A lone phenylalanine sits among aspartates, just where a loop of our target runs into an acidic helix. The target is high affinity cGMP-specific 3',5'-cyclic phosphodiesterase 9, possibly just one domain of it, and the binder is an antibody Fv. Every structure and outcome here is a computer prediction, with no binding measured in the laboratory.

Here is the target: MATKIIYFVVDGKNEQAEFRSDDFSDDLKETFRSAAEAGPHDILKLYNVKGNLVNISPRLPENTPQTRYKLEVVATQCNGTELGVDFSAIEAR

Here is the starting antibody: VH: EVQLVESGGGLVQPKGSLKLSCAASGFTFKNDIMNWVRQAPGKGLEWVARIVVLKNEAVTYYADSVKDRFTISRDDSQSMLYLQMNNLKTEDTAMYYCVRRSFDYWGQGTSVTVSS VL: DIQMTQSPASLSASVGETVTITCRASGNIGDNLAWFQQKQGKSPQLLVYNTDGLADGVPSRFSGSGSGTQYSLKINSLQPEDFGSYYCQHTLNRPLTFGGGTKLEIK

The two are predicted to dock like this:
């Protein structure tokens, strides 16, 4: 089982996370939520160094500490209504 | 060796309750993501529940078919996963599997029959 | 929620043949697609993760492919031990829905 390290910044802090080759989008999102101390329904947006939105998906490219992704957490309002799945960053293969 | 061993299945009447257990060994269970999946006799697979640890608290997710009736929980000190099933219905009759994070390891299952 | 439509529901083939099983998702799942094998009376076992990754110990005659909403499992040169049921699953988001299954019978 191969692993890779993804480097990112959230709330101005440098972070990193180790992912396994069999981790899927739901796993990656939960790892990012943990690192960002985000709520279970918060929307995650991930940007590369060029400022482009990238998918949180199994195909997320490996990077370096010098090419950190920027993780943005967008709080969701849960007034007794569940929000749907976050598709905003899904990238086709 | 990764092992997942389910127990606690049996015959129960409709509207009854049952608690399933899963003993995990051979990997670091603490804080890992875990699932329950079920299979009705002669039918396909249905994902039931998933438990994730965020900020050292358990966060739980359920299929609509079991929401508000089933509760997934864990005891990391004993490497145990649980499924509390309340207000059981005949359609809950199935083999219940304890399943690791990426669905790479499945237990042998424990059988639940809900019948009057 | 994303629904998985798996076809065919059943399939008969001879040892040595090549078969393909397909899954269609009701929306783009971004390569978040797994395949499982379940032999009679046994627990499911992971074959393929993330569209085309082979799980440990899975023979190379198995391969996964696809993108977007269309995904396939191909089994080259069928062996007697390959008969059983096959399921796809999307893993994009919850609920982590399985396809309806394909029963593969060896002639």
């Amino acid at each position: 089982m191969a692993t890779k390290i993804i480097y990112f910044v959230v709330d101005g802090k440098n972070e990193q996370a180790e992912f396994r080759s069999d981790d899927f989008s739901d796993d990656l999102k939960e790892t990012f939520r943990s690192a960002a101390e985000a709520g279970p329904h918060d929307i995650l947006k991930l940007y590369n160094v060029k400022g482009n939105l990238v998918n949180i998906s199994p195909r997320l490219p490996e990077n370096t500490p010098q090419t950190r992704y920027k993780l943005e957490v967008v709080a969701t309002q849960c007034n007794g209504t569940e929000l749907g799945v976050d598709f905003s960053a899904i990238e086709a293969r | 060796e990764v092992q997942l061993v389910e127990s606690g299945g049996g015959l129960v009447q409709p509207k009854g309750s049952l608690k399933l257990s899963c003993a995990a060994s051979g990997f670091t269970f603490k804080n890992d993501i875990m699932n329950w999946v079920r299979q009705a006799p002669g039918k396909g697979l249905e994902w039931v529940a998933r438990i994730v640890v965020l900020k050292n608290e358990a966060v739980t997710y359920y299929a609509d078919s079991v929401k508000d009736r089933f509760t997934i929980s864990r005891d990391d000190s004993q490497s145990m996963l649980y499924l509390q099933m309340n207000n059981l219905k005949t359609e809950d009759t199935a083999m219940y599997y304890c399943v690791r994070r990426s669905f790479d390891y499945w237990g042998q299952g424990t059988s639940v029959t809900v019948s009057s | 929620d994303i629904q998985m439509t798996q076809s065919p529901a059943s399939l008969s083939a001879s040892v040595g043949e090549t078969v393909t099983i397909t899954c269609r998702a009701s929306g783009n799942i971004g390569d978040n697609l797994a395949w499982f094998q379940q032999k009679q009376g046994k627990s499911p076992q992971l074959l393929v993760y993330n569209t085309d990754g082979l799980a440990d110990g899975v023979p190379s005659r198995f391969s996964g492919s696809g993108s977007g909403t269309q995904y396939s499992l191909k089994i080259n040169s069928l062996q007697p031990e390959d008969f059983g049921s096959y399921y796809c699953q999307h893993t994009l988001n919850r609920p982590l829905t399985f396809g309806g299954g394909t029963k593969l019978e060896i002639k």

That phenylalanine is Phe24. Before it come Arg20, Ser21, Asp22 and Asp23; after it, the helix presents Ser25, Asp26, Asp27, Glu30 and Ser34. Glu37, Pro58 and Arg59 lie in loops. Numbering runs sequentially along each chain. Antibody residues are labelled heavy-chain or light-chain, and the rest are the target's. Each trial builds on the running best, initially this starting antibody.

## Trial 1

We begin with heavy-chain Val52His and light-chain Asn32Asp. The valine, in CDR-H2, lies against Glu30; the asparagine, in CDR-L1, hydrogen-bonds to Ser25 and touches Pro58.

The modelled interaction gets stronger, and this becomes the running best. In a shifted pose, the histidine rests on Asp27 and the aspartate still bonds to Ser25. Heavy-chain Lys55 now reaches the Ser34 backbone, and light-chain Leu96 meets Phe24. The new seating may explain the gain, but we cannot credit either change alone.

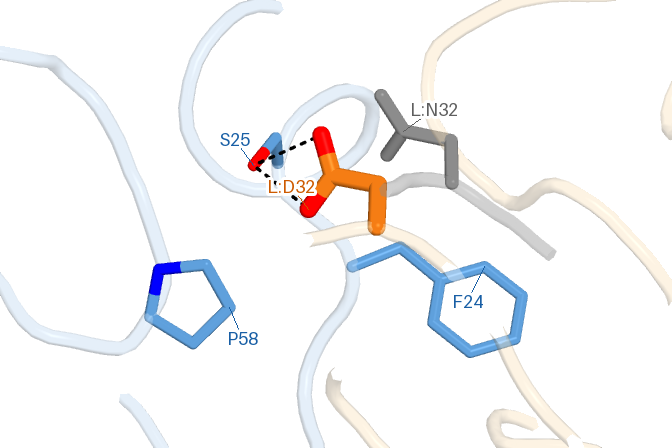
Light-chain Asn32Asp near Phe24, Ser25 and Pro58, with the old side chain gray, the new one orange and target residues blue. In every panel, a dashed line is a polar contact in that particular model; a bond that most other predictions lack is treated as absent in the text.

## Trial 2

Next come light-chain Asp52Val and Arg94Leu. The aspartate, in CDR-L2, forms a salt bridge with Arg59, while the arginine, in CDR-L3, pairs with Asp26 and Glu30.

This weakens the modelled interaction. The valine has no lasting contact and the leucine only grazes Asp26. As the pose shifts, light-chain Asp32 takes over at Arg59, so the lost positive charge beside the helix is the likelier cost.

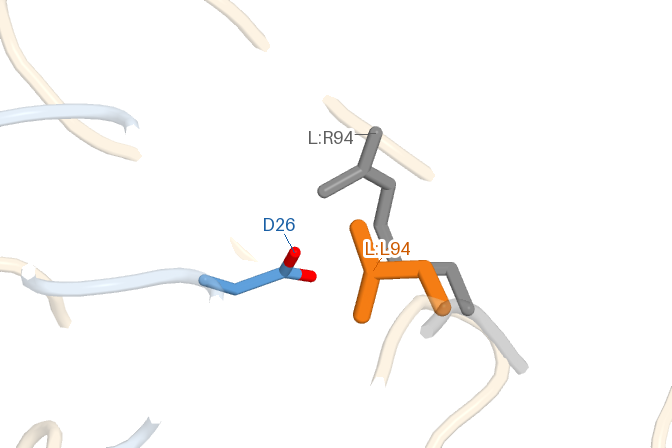
Light-chain Arg94Leu beside Asp26, with the old binder overlaid on the new pose.

## Trial 3

Now take heavy-chain Leu54Val and Asp104Ser. The leucine covers Glu30 and Ser34; the aspartate, in CDR-H3, sits near the like charge of Asp22.

The modelled interaction comes out weaker. The serine removes that repulsion but hardly touches the target, and the valine keeps only Ser34. Perhaps a shorter side chain covers too little of the helix.

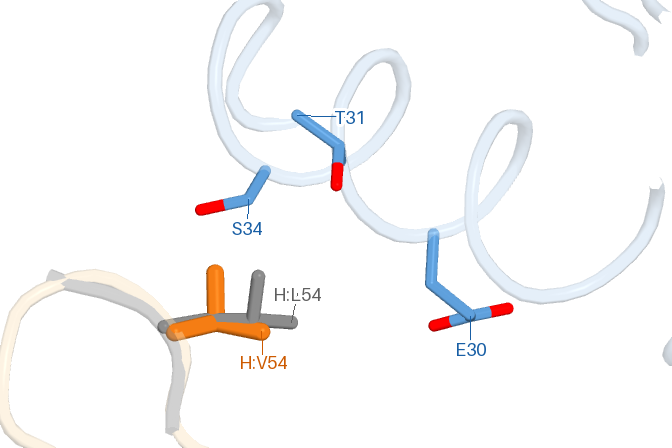
Heavy-chain Leu54Val with Glu30, Thr31 and Ser34.

## Trial 4

Here we have heavy-chain Arg50Thr and light-chain Leu92Phe. The arginine lies against Phe24 and forms a salt bridge with Asp27. The leucine only skims Ser25, Asp26 and Lys29.

We get a weaker modelled interaction. The pose moves, the threonine holds no steady contact, and the phenylalanine adds no packing. Threonine probably lacks both the reach and the charge that suit this spot.

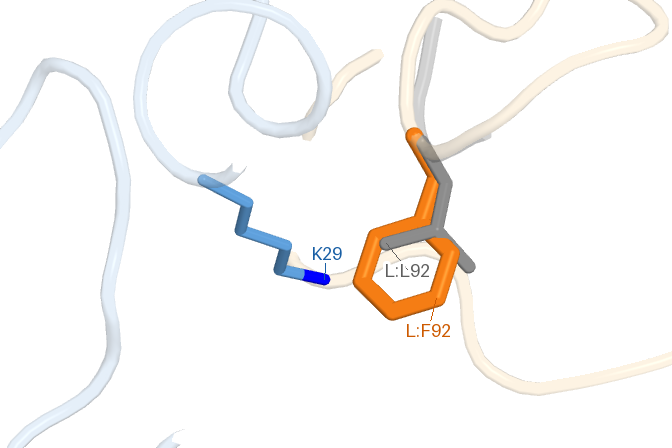
Light-chain Leu92Phe near Lys29, with the old binder overlaid on the new pose.

## Trial 5

Both changes fall in CDR-L3: light-chain Arg94Glu and Leu96Met. The arginine pairs with Asp26 and Glu30, and the leucine contacts Phe24.

The modelled interaction weakens. Methionine still meets Phe24, but glutamate puts a negative charge next to Asp26. Turning attraction into repulsion is the natural explanation.

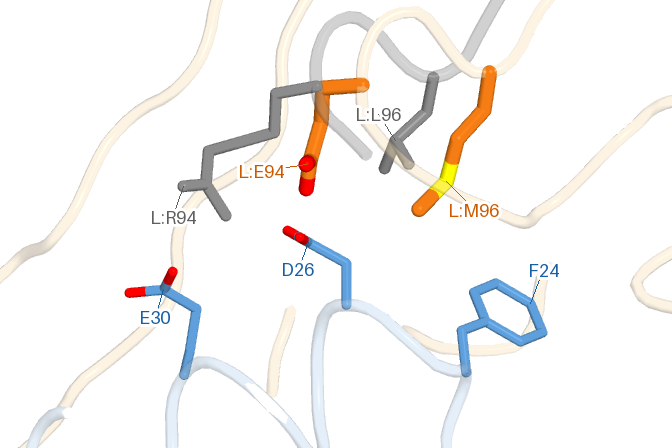
Light-chain Arg94Glu and Leu96Met with Phe24, Asp26 and Glu30.

## Trial 6

Consider heavy-chain Arg50Met and Lys55Phe. The arginine spans Phe24 and Asp27; the lysine bonds to the Ser34 backbone and pairs with Glu37.

The result is a weaker modelled interaction. In the altered pose, methionine finds no stable partner and phenylalanine merely leans on Ser34. Hydrophobic bulk seems a poor substitute for charge here, though the two losses cannot be separated.

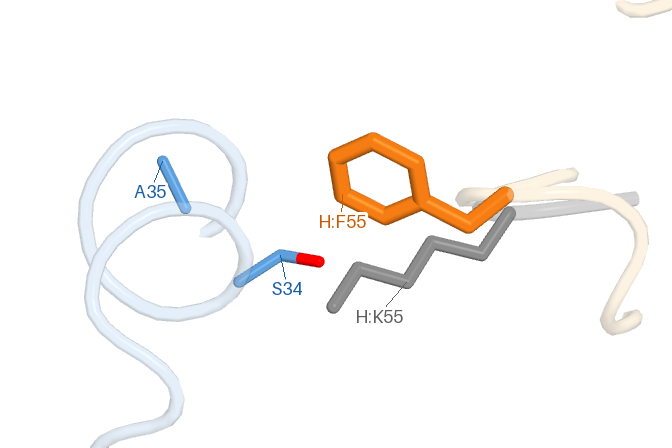
Heavy-chain Lys55Phe near Ser34 and Ala35, with the old binder overlaid on the new pose.

## Trial 7

This time we pair heavy-chain Arg50Tyr with light-chain Asp32Val. The arginine contacts Phe24 and Asp27, and the aspartate hydrogen-bonds to Ser25.

The modelled interaction gets much weaker. The antibody can no longer be placed reliably, so we have no new contacts to read. Losing a salt bridge and a hydrogen bond together is a plausible cause.

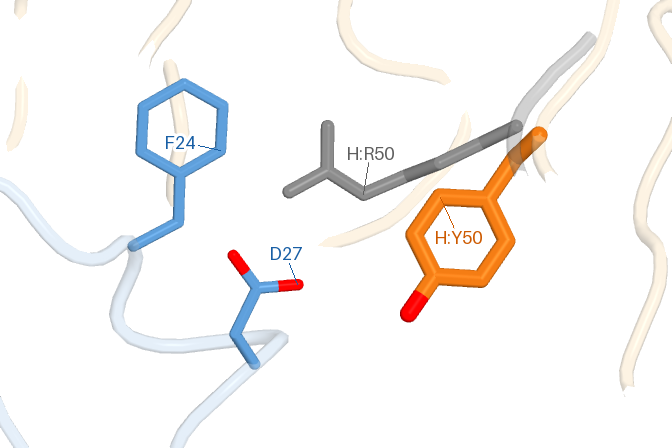
Heavy-chain Arg50Tyr near Phe24 and Asp27, with the variant overlaid on the earlier pose.

## Trial 8

We turn to heavy-chain Lys55Glu and light-chain Leu92Tyr. The lysine engages Ser34 and Glu37, while the leucine brushes the start of the helix.

The modelled interaction weakens sharply. The tyrosine remains peripheral, the glutamate loses hold of the target, and light-chain Asp31 lets go of Arg59. An acid is probably unwelcome near Glu37 and the end of a helix, where backbone carbonyls favor positive charge.

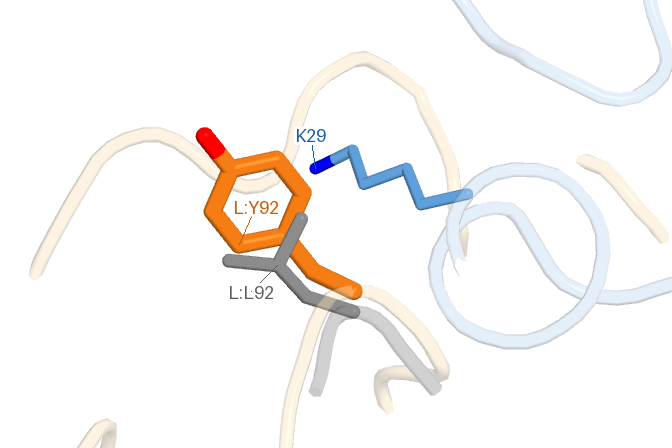
Light-chain Leu92Tyr near Lys29.

## Trial 9

Now for light-chain Tyr49Thr and Asp52Tyr. The framework tyrosine rests on Asp22, and the aspartate pairs with Arg59.

The modelled interaction is about unchanged, and we keep the running best. Neither new residue makes steady contact, but the pose adjusts: light-chain Asp32 pairs with Arg59, and heavy-chain Asp32 with Arg20. These substitute salt bridges may offset the losses.

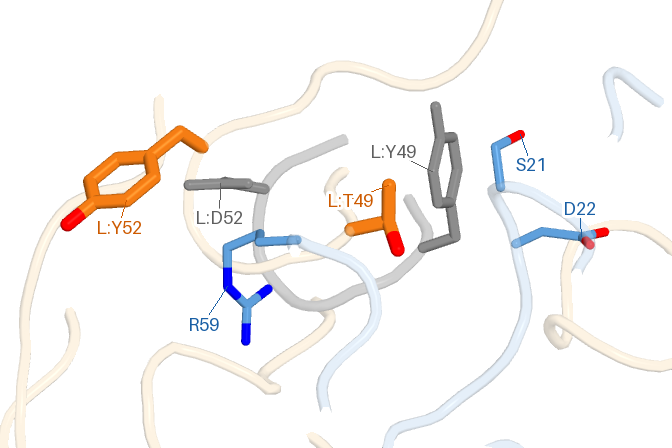
Light-chain Tyr49Thr and Asp52Tyr with Ser21, Asp22 and Arg59.

## Trial 10

Heavy-chain Leu54Val returns, now with light-chain Arg94Ala. The leucine lies on Glu30 and Ser34; the arginine bridges to Asp26 and Glu30.

Together they give a weaker modelled interaction. The pose shifts, and both smaller residues scarcely reach the helix. This fits the earlier hints that these positions need length, and the arginine's position needs charge too.

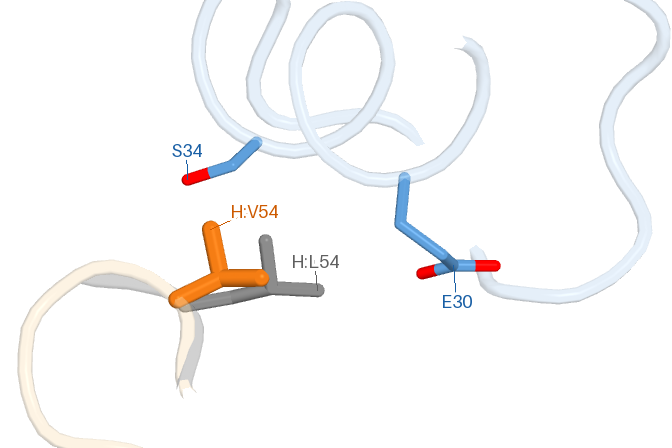
Heavy-chain Leu54Val near Glu30 and Ser34, with the old binder overlaid on the new pose.

## Trial 11

Heavy-chain His52Val restores the starting residue, alongside light-chain Arg94Pro. The histidine sits on Asp27, and the arginine pairs with Asp26 and Glu30.

Again the modelled interaction is weaker. In a shifted pose, valine just brushes Asp27 and proline just brushes Asp26. Every replacement of this arginine has accompanied a decline, which suggests its charge matters, though it never changes alone.

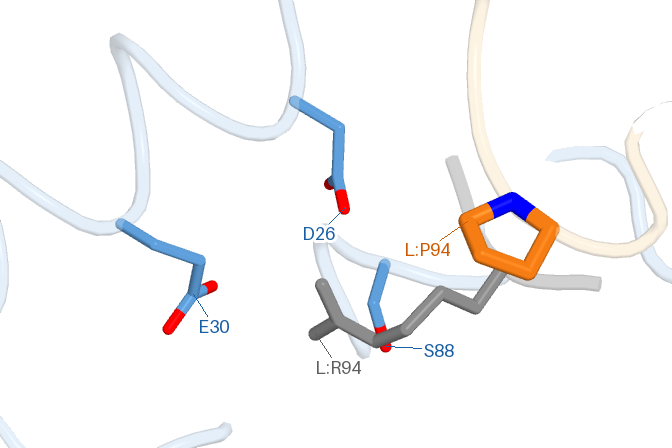
Light-chain Arg94Pro with Asp26, Glu30 and Ser88.

## Trial 12

Next are heavy-chain Ser102Asn and light-chain Leu96Gly. The serine, in CDR-H3, hydrogen-bonds to Asp22; the leucine lies against Phe24.

The modelled interaction becomes far weaker. Asparagine actually broadens its contacts, bonding to Asp23 and the Asp22 backbone, but glycine all but loses Phe24. Light-chain Arg94 also loses its salt bridge with Asp26. A gap beside the aromatic ring, or a floppier CDR-L3, could be responsible.

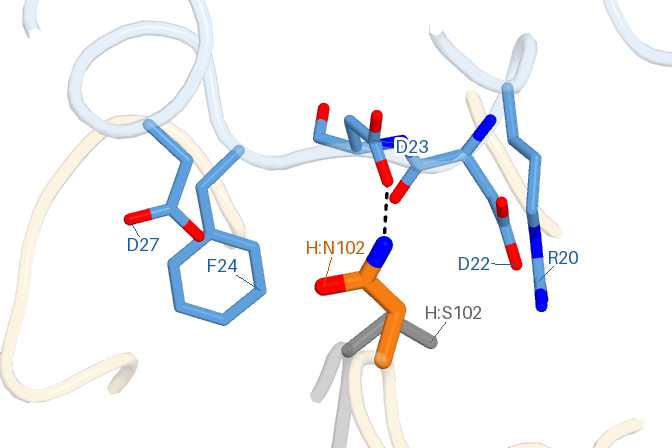
Heavy-chain Ser102Asn among Arg20, Asp22, Asp23, Phe24 and Asp27.

## Trial 13

Here the changes are light-chain Asp56Ile and Leu96Phe. The aspartate has no regular target partner, and the leucine touches Phe24.

The modelled interaction strengthens, and both changes enter the running best. Isoleucine only grazes Met1, while phenylalanine packs against Phe24 and Asp26. A larger ring plausibly fills this space better, although removing an acid near an acidic target may also help.

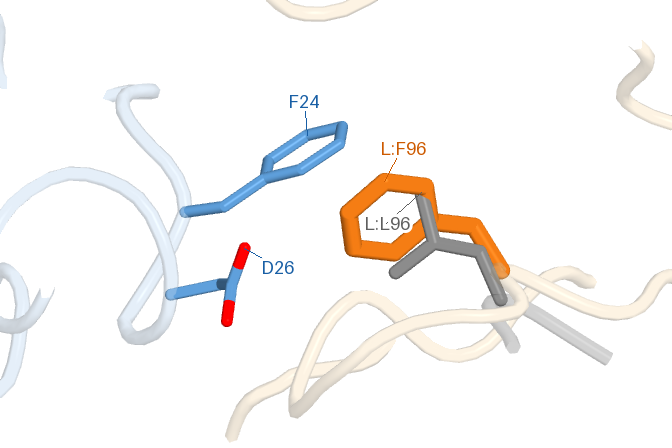
Light-chain Leu96Phe with Phe24 and Asp26.

## Trial 14

Now we try heavy-chain Lys55Arg and Phe103Leu. The lysine bonds to the Ser34 backbone and pairs with Glu37; the phenylalanine, in CDR-H3, contacts Phe24.

We get a stronger modelled interaction and carry both forward. Arginine keeps the lysine's bonds and also lies against Ser34 and Glu37, perhaps helped by its broad, flat tip. Leucine hardly reaches Phe24, so its contacts offer no explanation for the gain.

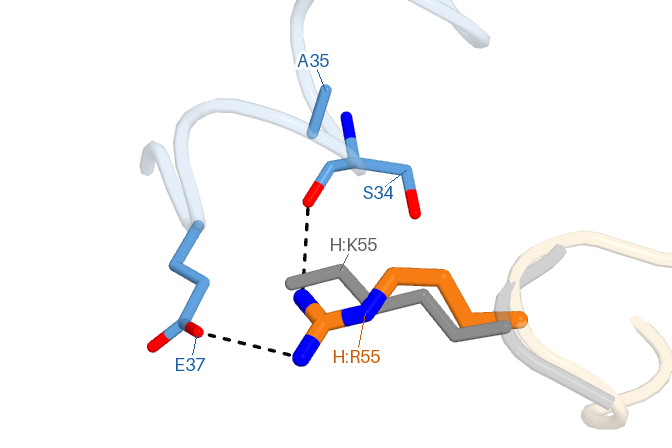
Heavy-chain Lys55Arg with Ser34, Ala35 and Glu37.

## Trial 15

Take heavy-chain His52Tyr and light-chain Tyr49Asp. The histidine rests on Asp27. The light-chain tyrosine now covers Met1, Ser21 and Asp22, hydrogen-bonding to Ser21.

The modelled interaction gets much weaker. The new tyrosine bonds to Asp26 and Asp27, yet the aspartate only skims Asp22, and light-chain Asp31 loses Arg59. Threonine was tolerated at light-chain position 49 in an earlier design, so negative charge near Asp22 may matter more than the missing ring.

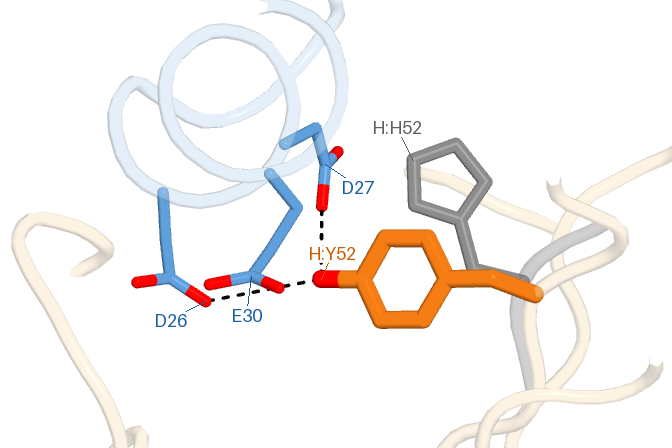
Heavy-chain His52Tyr with Asp26, Asp27 and Glu30, the old binder overlaid on the new pose.

## Trial 16

Consider light-chain Asp32Ser and Thr91Ile. The aspartate hydrogen-bonds to Ser25; the threonine touches Phe24 and makes a backbone-to-backbone bond with Ser25.

A far weaker modelled interaction follows. Serine still bonds to Ser25 and isoleucine still meets Phe24, but the backbone bond disappears, and light-chain Asn50 leaves Pro58. The bulkier isoleucine may prevent a close approach, though the lost charge could contribute.

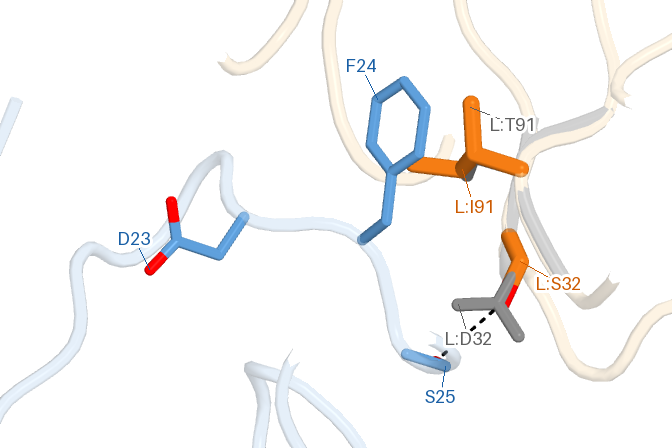
Light-chain Thr91Ile and Asp32Ser with Asp23, Phe24 and Ser25, the old binder overlaid on the new pose.

## What this target wants

The best design overall comes from trial 14: VH: EVQLVESGGGLVQPKGSLKLSCAASGFTFKNDIMNWVRQAPGKGLEWVARIHVLRNEAVTYYADSVKDRFTISRDDSQSMLYLQMNNLKTEDTAMYYCVRRSLDYWGQGTSVTVSS VL: DIQMTQSPASLSASVGETVTITCRASGNIGDDLAWFQQKQGKSPQLLVYNTDGLAIGVPSRFSGSGSGTQYSLKINSLQPEDFGSYYCQHTLNRPFTFGGGTKLEIK

It carries heavy-chain Val52His, Lys55Arg and Phe103Leu, with light-chain Asn32Asp, Asp56Ile and Leu96Phe. Its interface is confidently predicted, and its modelled interaction is far stronger than at the start.

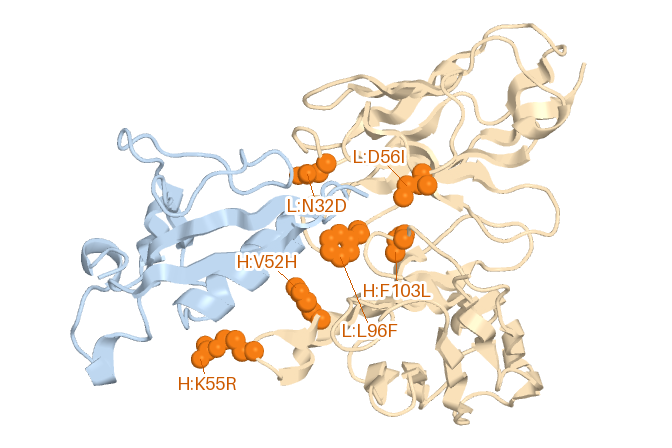
The final complex, target pale blue and binder pale orange, with side chains that differ from the start as orange spheres.

Because the changes come in pairs, each lesson is an inference. The predictions favor long, positive side chains along the acidic helix: heavy-chain Arg50 at Asp27, light-chain Arg94 at Asp26, and heavy-chain Arg55 at Ser34 and Glu37. They favor hydrophobic cover for Phe24, with phenylalanine at light-chain 96, and a leucine at heavy-chain 54 lying along the helix.

Around Ser25, they favor light-chain Asp32 and the compact light-chain Thr91. Arg59 takes an acidic partner, though which one seems flexible.

They disfavor acids at heavy-chain 55 or light-chain 49 and 94, neutral replacements for the positive residues along the helix, and glycine beside Phe24. Extra hydrogen bonds elsewhere do not appear to make up for such losses.